Designing a minibinder against a PTS sugar transporter subunit

A methionine, with its long and flexible nonpolar side chain, stood on a helix of our target, subunit IIB of a PTS sugar transporter from Enterocloster. Facing that helix was a minibinder of 68 residues.

The target sequence was: MVKLLRIDDRLIHGQVAYGWTQALGVSVILIVNDDVAGNEMRKVAYNVGKPAGCKLYFRDVKEGVEAVKKLEASNHKCLVLVDNVKDALTLVKESGCIRTVNLGGQRMADGKRFITTLVAVDDSDIAMLKEIEAAGTDVEVRKLPSETKRRLEELI

The starting binder was: SEKIAKNVKELMKIIEEFLGEDVEEFKELARKVMEAPNEEEQEEEYKKMFKAFLEELRKKYGGESDDQ

Predicted starting complex, target first:
């Protein structure tokens, strides 16, 4: 069962990853990212830094769609991580089984603007997040599971 | 070599992403890789740099090994 798809431009980092795995009760983390899937150094680093008691998997986006479907059908509780809104949209649309997307972190870049202290978006990101919502997937904005959920509509 | 220089740059970027403020010793290790007299010694120094990074990462996060 896929408990959450989280967008975080740092993927796994520190206490944030630990907080989410505990709150969701997950034992599997799936990182879907083309660059990470092809980079053994990043895979090793993520495995060293992963929350204890979790199995970590890496897939490119194409394989990630199939992995999400398999994990949804399984008895394993899974957190899925992507580092951008476009890949989240691809997983939502092509898997058909993502119930909730968490927009957790995206740093400032040219053309973006902060909607929270930790999330900067541009108009393309907003359009894709609205496509995710139109597909019937819930979109929440928060860094930590202890924080109050905010809706995209409240922040734009 | 060109390959080693690329690998060191990429490794430094990864180190900064994961460790943040604790990168000064790694800048020195990167310099040792680049100043090594031949490719064999460059590769040896690069492997030491990577192992040092993984040790610091374990100290910071304390995670278990898995079957990656």
């Amino acid at each position: 069962m896929v408990k959450l798809l989280r967008i975080d431009d740092r993927l796994i980092h520190g206490q944030v990853a630990y907080g989410w795995t505990q709150a969701l009760g997950v034992s599997v983390i799936l990182i879907v990212n083309d660059d990470v899937a092809g980079n053994e150094m990043r895979k090793v680093a993520y495995n060293v830094g992963k929350p204890a008691g979790c199995k970590l998997y890496f897939r490119d986006v194409k394989e990630g769609v199939e992995a999400v479907k398999k994990l949804e059908a399984s008895n394993h509780k899974c957190l899925v991580l992507v580092d951008n809104v476009k890949d989240a949209l691809t997983l939502v649309k092509e898997s058909g089984c993502i119930r909730t997307v968490n927009l957790g972190g995206q740093r400032m870049a040219d053309g973006k603007r902060f909607i929270t202290t930790l999330v900067a978006v541009d108009d393309s990101d907003i359009a894709m997040l609205k496509e995710i919502e139109a597909a019937g997937t819930d979109v929440e904005v928060r860094k930590l599971p202890s924080e109050t959920k905010r809706r995209l509509e409240e922040l734009i | 070599s060109e390959k080693i220089a690329k690998n060191v740059k990429e490794l430094m970027k990864i180190i900064e992403e994961f460790l943040g403020e604790d990168v000064e010793e790694f800048k020195e290790l990167a310099r040792k890789v680049m100043e090594a007299p031949n490719e064999e010694e460059q590769e040896e120094e690069y492997k030491k740099m990577f192992k040092a990074f993984l040790e610091e990462l374990r100290k910071k996060y304390g995670g278990e090994s898995d079957d990656q």

Every structure and outcome here was computed rather than measured, with binding judged from the interfaces of predicted complexes.

At the start, the binder's first helix surrounded that methionine, target Met41, with Glu10, Leu11 and Ile14, while its Glu17 paired with target Arg42 and its Phe18 covered target Ala45 and Tyr46. The binder's third helix laid Phe50, Phe53, Leu54, Leu57 and Tyr61 along the target from Met41 to Gly49. Each round made substitutions in the best binder so far, which I will call the parent.

Round 1. Ile14→Asn, Tyr46→Leu and Tyr61→Phe made the predicted interaction weaker than the parent's. Ile14 had rested against target Met41 and Arg42, Tyr46 had grazed target Met41, and Tyr61 had covered target Gly14 and Gly49. The variant could not be placed reliably. A polar asparagine may have suited the methionine poorly, but any of the three changes could have contributed.

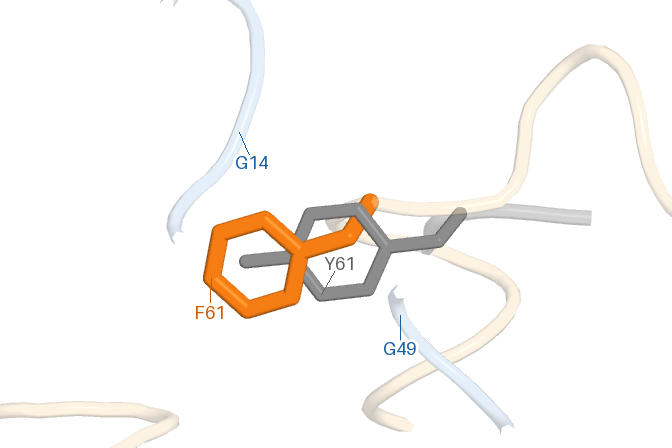
Tyr61→Phe near target Gly14 and Gly49, with the old side chain gray, the new one orange and target residues blue. These views use one predicted model apiece and draw its polar contacts as dashes; some don't hold up in repeat predictions, and the text doesn't count them.

Round 2. After Phe18→Met, Leu57→Phe and Asp66→Gln, modelled binding was worse than the parent's. Phe18 and Leu57 had shared target Ala45, while Asp66 had only brushed target Lys50. No dependable pose emerged, so I can only suggest that losing one ring and adding another spoiled the fit around that small alanine.

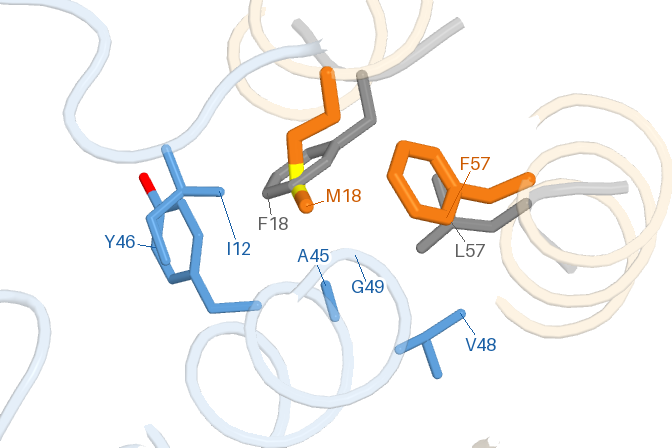
Phe18→Met and Leu57→Phe, with target Ala45, Tyr46 and Val48.

Round 3. The Gly62→His variant was predicted to be better able to bind, and it became the parent. Neither residue made a steady target contact, but the pose shifted. Binder Tyr61 gained target Val48, and binder Lys60 came near target Arg10, a normally unfavorable meeting of positive charges. Replacing a flexible glycine may have steadied the third helix, though direct contacts at position 62 did not explain the gain.

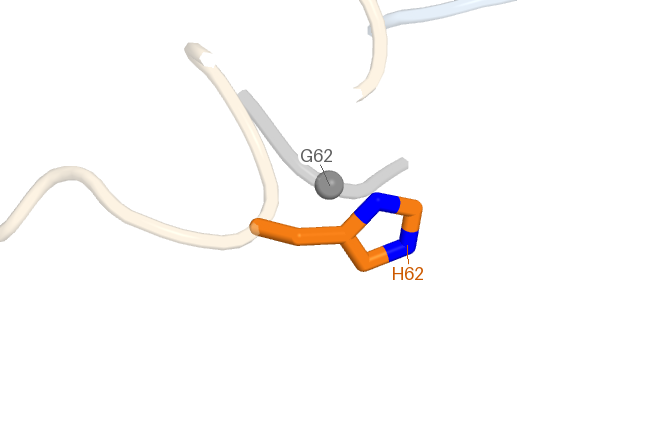
Gly62→His, with the old binder laid onto the new pose and no target residue close enough to draw.

Round 4. Arg58→Lys made the computed interaction neither stronger nor weaker, and the parent stayed. Arginine had leaned on target Val48, whereas lysine hardly reached it. The charge was preserved, and loosening this contact apparently cost little.

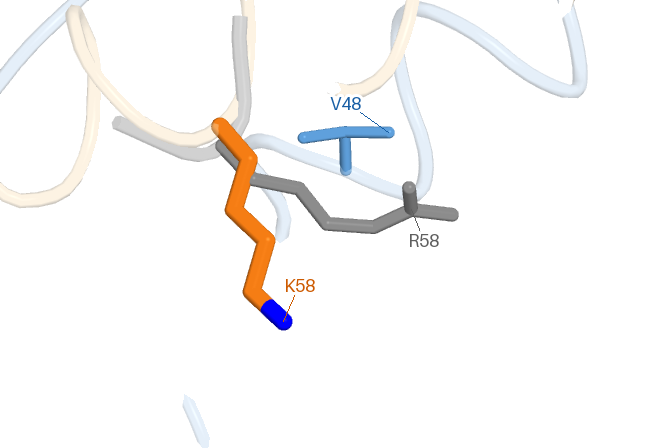
Arg58→Lys beside target Val48.

Round 5. With Phe18→His, Phe50→Leu and Leu57→Ala, predicted binding was far worse than the parent's. Together the original side chains had covered target Met41, Val44, Ala45, Tyr46 and Val48. The variant's position was uncertain, but every replacement was smaller or more polar, which probably left less nonpolar surface buried.

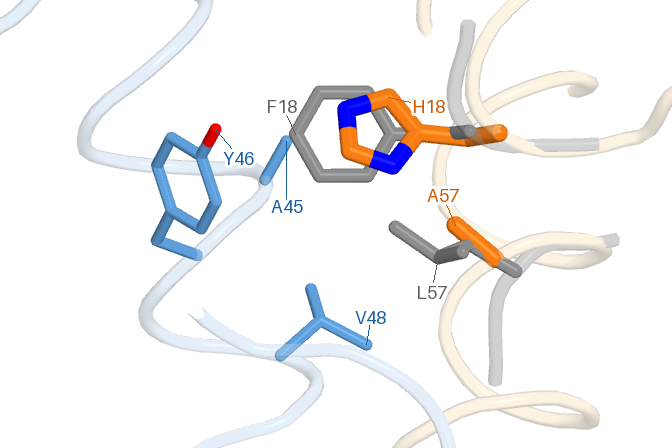
Phe18→His and Leu57→Ala near target Ala45, Tyr46 and Val48, with the variant laid onto the parent's pose.

Round 6. Tyr46→Phe, Leu57→Val and Asp67→Asn left the binder far better able to bind in the prediction, and all three were carried forward. Where tyrosine had only skimmed target Met41, phenylalanine settled against it, plausibly because a ring without a hydroxyl better suited that nonpolar neighbor. Val57 kept target Val48 but lost target Ala45, and position 67 had no steady contact either way. Elsewhere, binder Leu54 picked up that alanine, binder His62 hydrogen-bonded to the backbone of target Val48, and binder Tyr61 let go of the same valine. This round alone could not divide the credit.

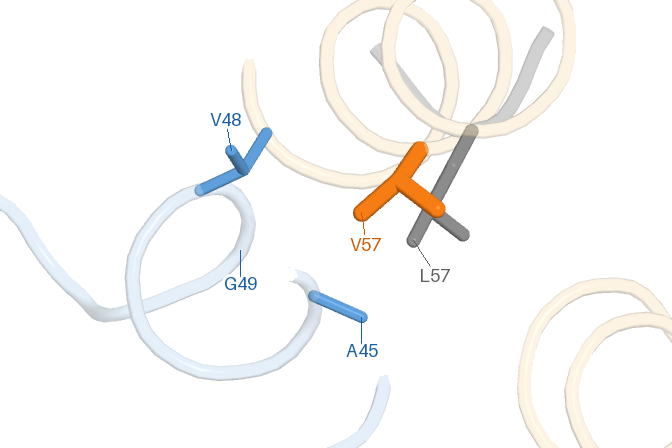
Leu57→Val, with target Ala45, Val48 and Gly49.

Round 7. Leu11→Asn, Phe46→Ile and Tyr61→Val made the modelled interaction much weaker. In the parent, Leu11 had lightly touched target Met41, and Phe46 had sat against it. Tyr61 had spanned target Ile12, His13, Gly14 and Gly49, with a backbone hydrogen bond to target Tyr18. There was no trustworthy new pose, but short, branched side chains may have lacked the reach of the two rings.

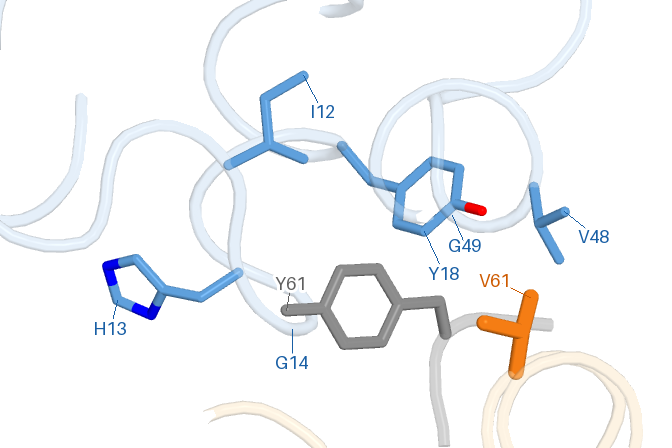
Tyr61→Val among target Ile12, His13, Gly14, Tyr18 and Gly49.

Round 8. After Arg58→Glu, expected binding was on par with the parent's, so arginine remained. Glutamate lay against target Val48 as arginine had. Since the charge was reversed with no clear effect, it seemed to matter little here.

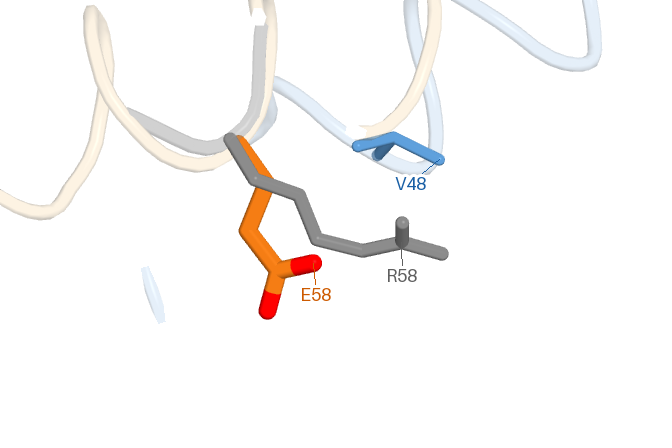
Arg58→Glu beside target Val48.

Round 9. The variant with Glu17→Asp, Leu54→Trp and Arg58→Trp was predicted to be far less able to bind. Glu17 had formed a salt bridge with target Arg42 and a hydrogen bond with target Tyr46. Leu54 had met target Val44 and Ala45, and Arg58 had met target Val48. The new contacts were unresolved, but aspartate may have fallen short of its partners, and two tryptophans may have crowded the helix.

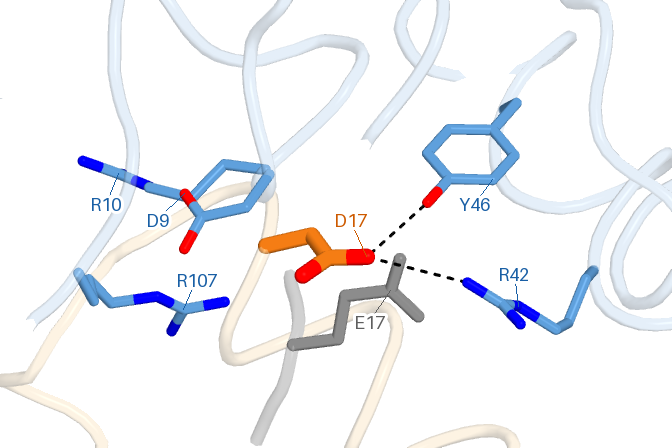
Glu17→Asp, with target Arg10, Arg42 and Tyr46 among the residues drawn.

Round 10. Glu10→Tyr, Val57→Phe and Arg58→Met greatly weakened the predicted interaction. Glu10 had hydrogen-bonded to target Asn39 while lying along target Met41, and the other two had touched target Val48. No convincing arrangement was found for the variant. Losing that hydrogen bond and having to fit two new rings were both possible costs.

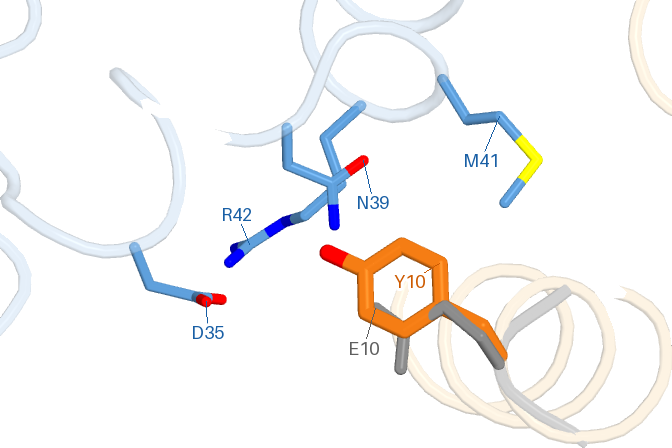
Glu10→Tyr near target Asn39, Met41 and Arg42, with the variant laid onto the parent's pose.

Round 11. Following Glu10→Arg, Leu11→Met and Tyr61→Ile, computed binding was far worse than the parent's. Positions 10 and 11 had bordered target Met41, and Tyr61 had reached the target loop from Ile12 to Gly14. With the pose in doubt, we could suspect either the reversed charge beside target Asn39 or the missing flat ring at that loop.

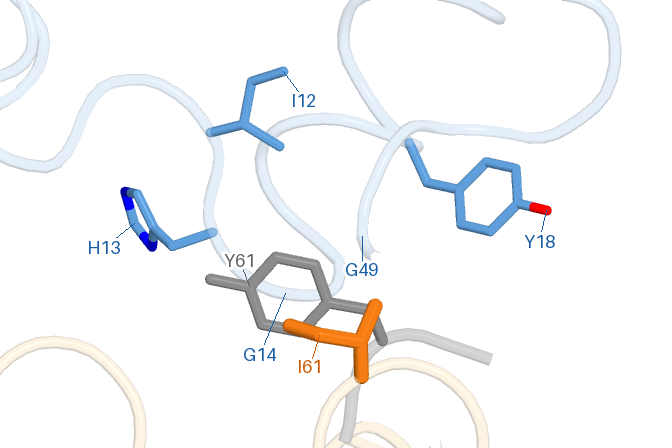
Tyr61→Ile, with target Ile12, His13, Gly14 and Gly49.

Round 12. Phe18→Leu, Phe50→Leu and Phe53→Met were expected to leave the binder much less able to bind. The three rings had enclosed target Met41, Val44, Ala45 and Tyr46, and their replacements could not be located with confidence. All were still nonpolar, which suggested that size and shape mattered as well as greasiness.

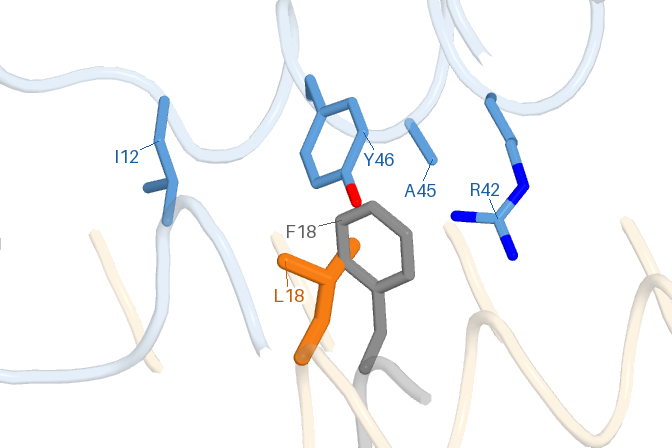
Phe18→Leu near target Arg42, Ala45 and Tyr46.

Round 13. Glu24→Pro, Val57→Leu and Ser65→Gly made the predicted interaction stronger, and this variant became the parent. Restoring the longer leucine recovered target Ala45 while keeping target Val48. Binder Leu54 gave up that alanine, and binder Tyr61 traded target His13 for Val48. Positions 24 and 65 had no steady target contact before or after, so leucine offered the most direct explanation, although the others might have acted through the binder's shape.

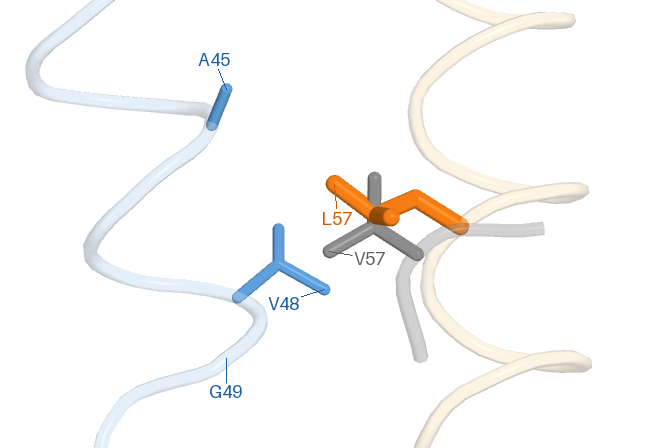
Val57→Leu, with target Ala45, Val48 and Gly49.

Round 14. With Glu10→Asp, Phe18→Ile and Arg58→Tyr, modelled binding fell far below the parent's. The shorter Asp10 lost the hydrogen bond to target Asn39 and scarcely reached target Met41. Ile18 only grazed target Arg10, Ala45 and Tyr46, where the ring had rested on the latter two. Tyr58 kept target Val48, so the loosened first helix seemed the likelier cause.

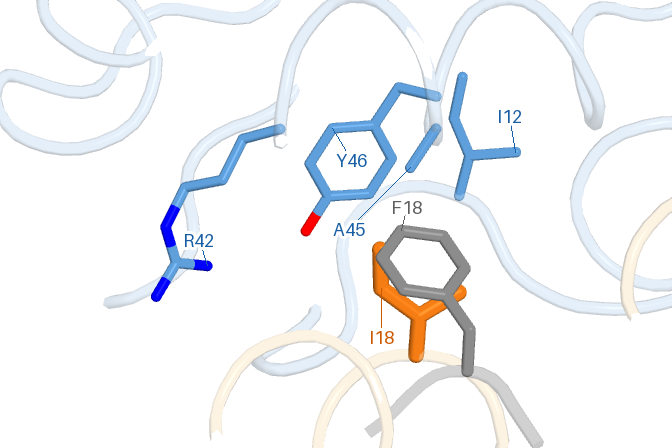
Phe18→Ile near target Arg42, Ala45 and Tyr46.

Round 15. The Ile14→Leu, Leu57→Phe and Arg58→Tyr variant was computed to be far less able to bind. Leu14 retained target Met41 and Arg42, Phe57 added target Gly49 to Ala45 and Val48, and Tyr58 stayed on that valine. Binder Tyr61 exchanged target Val48 for His13. These contacts did not explain so large a loss, a reminder that touching the same residues need not mean fitting them equally well.

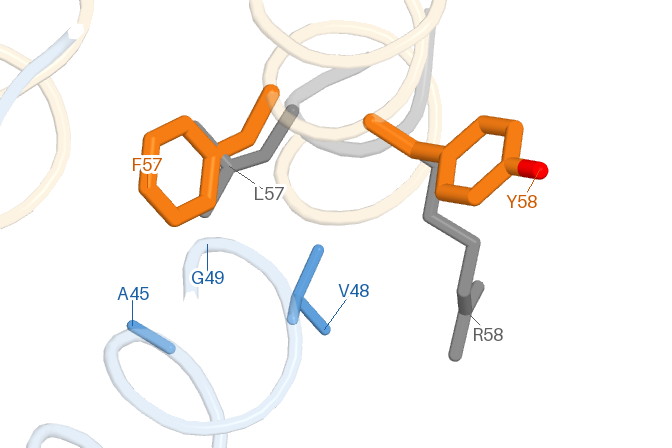
Leu57→Phe and Arg58→Tyr, with target Ala45, Val48 and Gly49.

Round 16. Glu2→Lys, Asn7→Leu and Lys27→Leu left the predicted interaction about as strong as the parent's, and none was kept. Positions 2 and 27 had no lasting target contact in either design, and leucine at position 7 merely brushed target Met41, as asparagine had. Extra nonpolar character at this fringe seemed to add little.

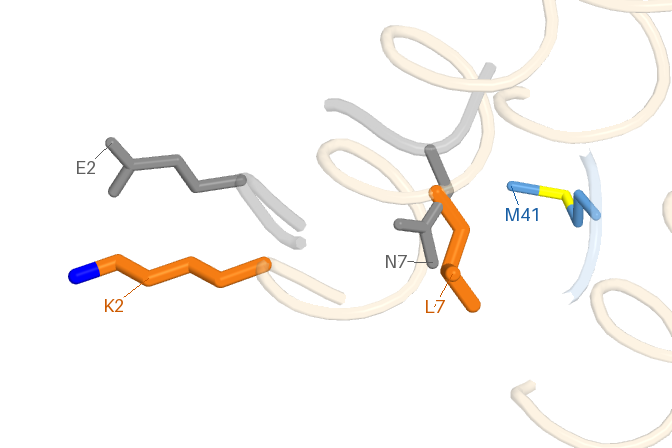
Asn7→Leu and Glu2→Lys, with target Met41.

Round 17. After Glu17→Ala, Phe50→Leu and Leu57→Met, expected binding was much worse than the parent's. The pose was unreliable, but alanine could not have kept the salt bridge to target Arg42. The variant also gave up the ring on target Met41 and Val44 and the leucine on target Ala45 and Val48, so both charge pairing and packing may have suffered.

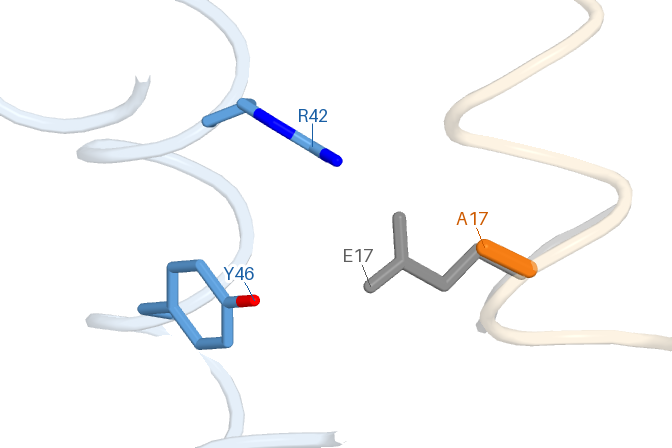
Glu17→Ala near target Arg42 and Tyr46, with the variant laid onto the parent's pose.

Round 18. Phe46→Tyr was predicted to leave the binder far less able to bind, so phenylalanine stayed. Close packing against target Met41 dwindled to a glancing touch. The only difference was a hydroxyl, which was probably hard to accommodate there. This isolated reversal supported Phe46 as a major source of the gain in round 6.

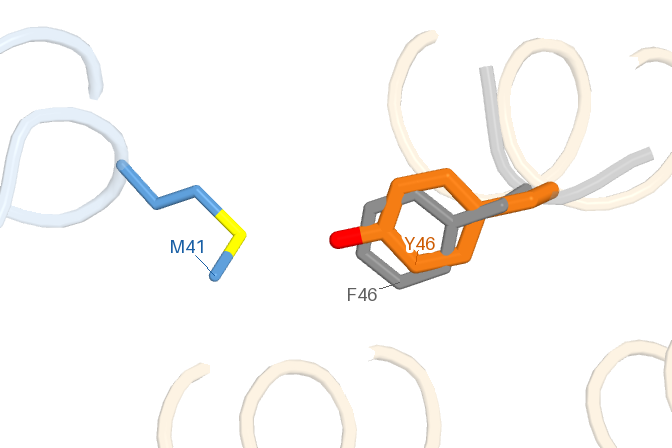
Phe46→Tyr beside target Met41.

The best design overall came from round 13: SEKIAKNVKELMKIIEEFLGEDVPEFKELARKVMEAPNEEEQEEEFKKMFKAFLEELRKKYHGEGDNQ

It carried Glu24→Pro, Tyr46→Phe, Gly62→His, Ser65→Gly and Asp67→Asn. Its interface was modelled with confidence, and its predicted binding was far better than that of the starting design.

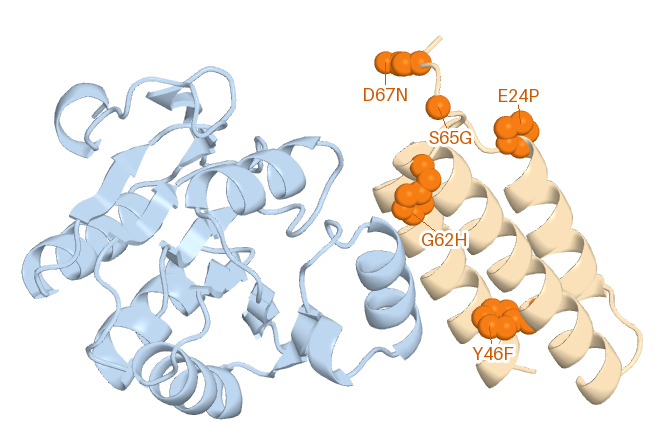
The whole final complex, with the target pale blue, the binder pale orange and side chains that differ from the start as orange spheres.

So what did this target want? The predictions favored a closely fitted nonpolar face along its helix. The clearest preference was for phenylalanine over tyrosine at binder position 46, joining Leu11, Ile14 and Phe50 around target Met41. Further along, the best design used rings at binder positions 18, 53 and 61 and leucines at 54 and 57. At the edge, binder Glu10 and Glu17 were long enough to reach target Asn39 and Arg42. Apart from position 46, these preferences rested on grouped substitutions and were less certain individually. Histidine was favored over glycine at binder position 62, perhaps indirectly, while position 58 tolerated either charge.

The predictions went against a hydroxyl on the ring at binder position 46, and against combinations that removed interface rings, shortened those glutamates, or put bulky aromatic side chains at binder positions 54, 57 and 58.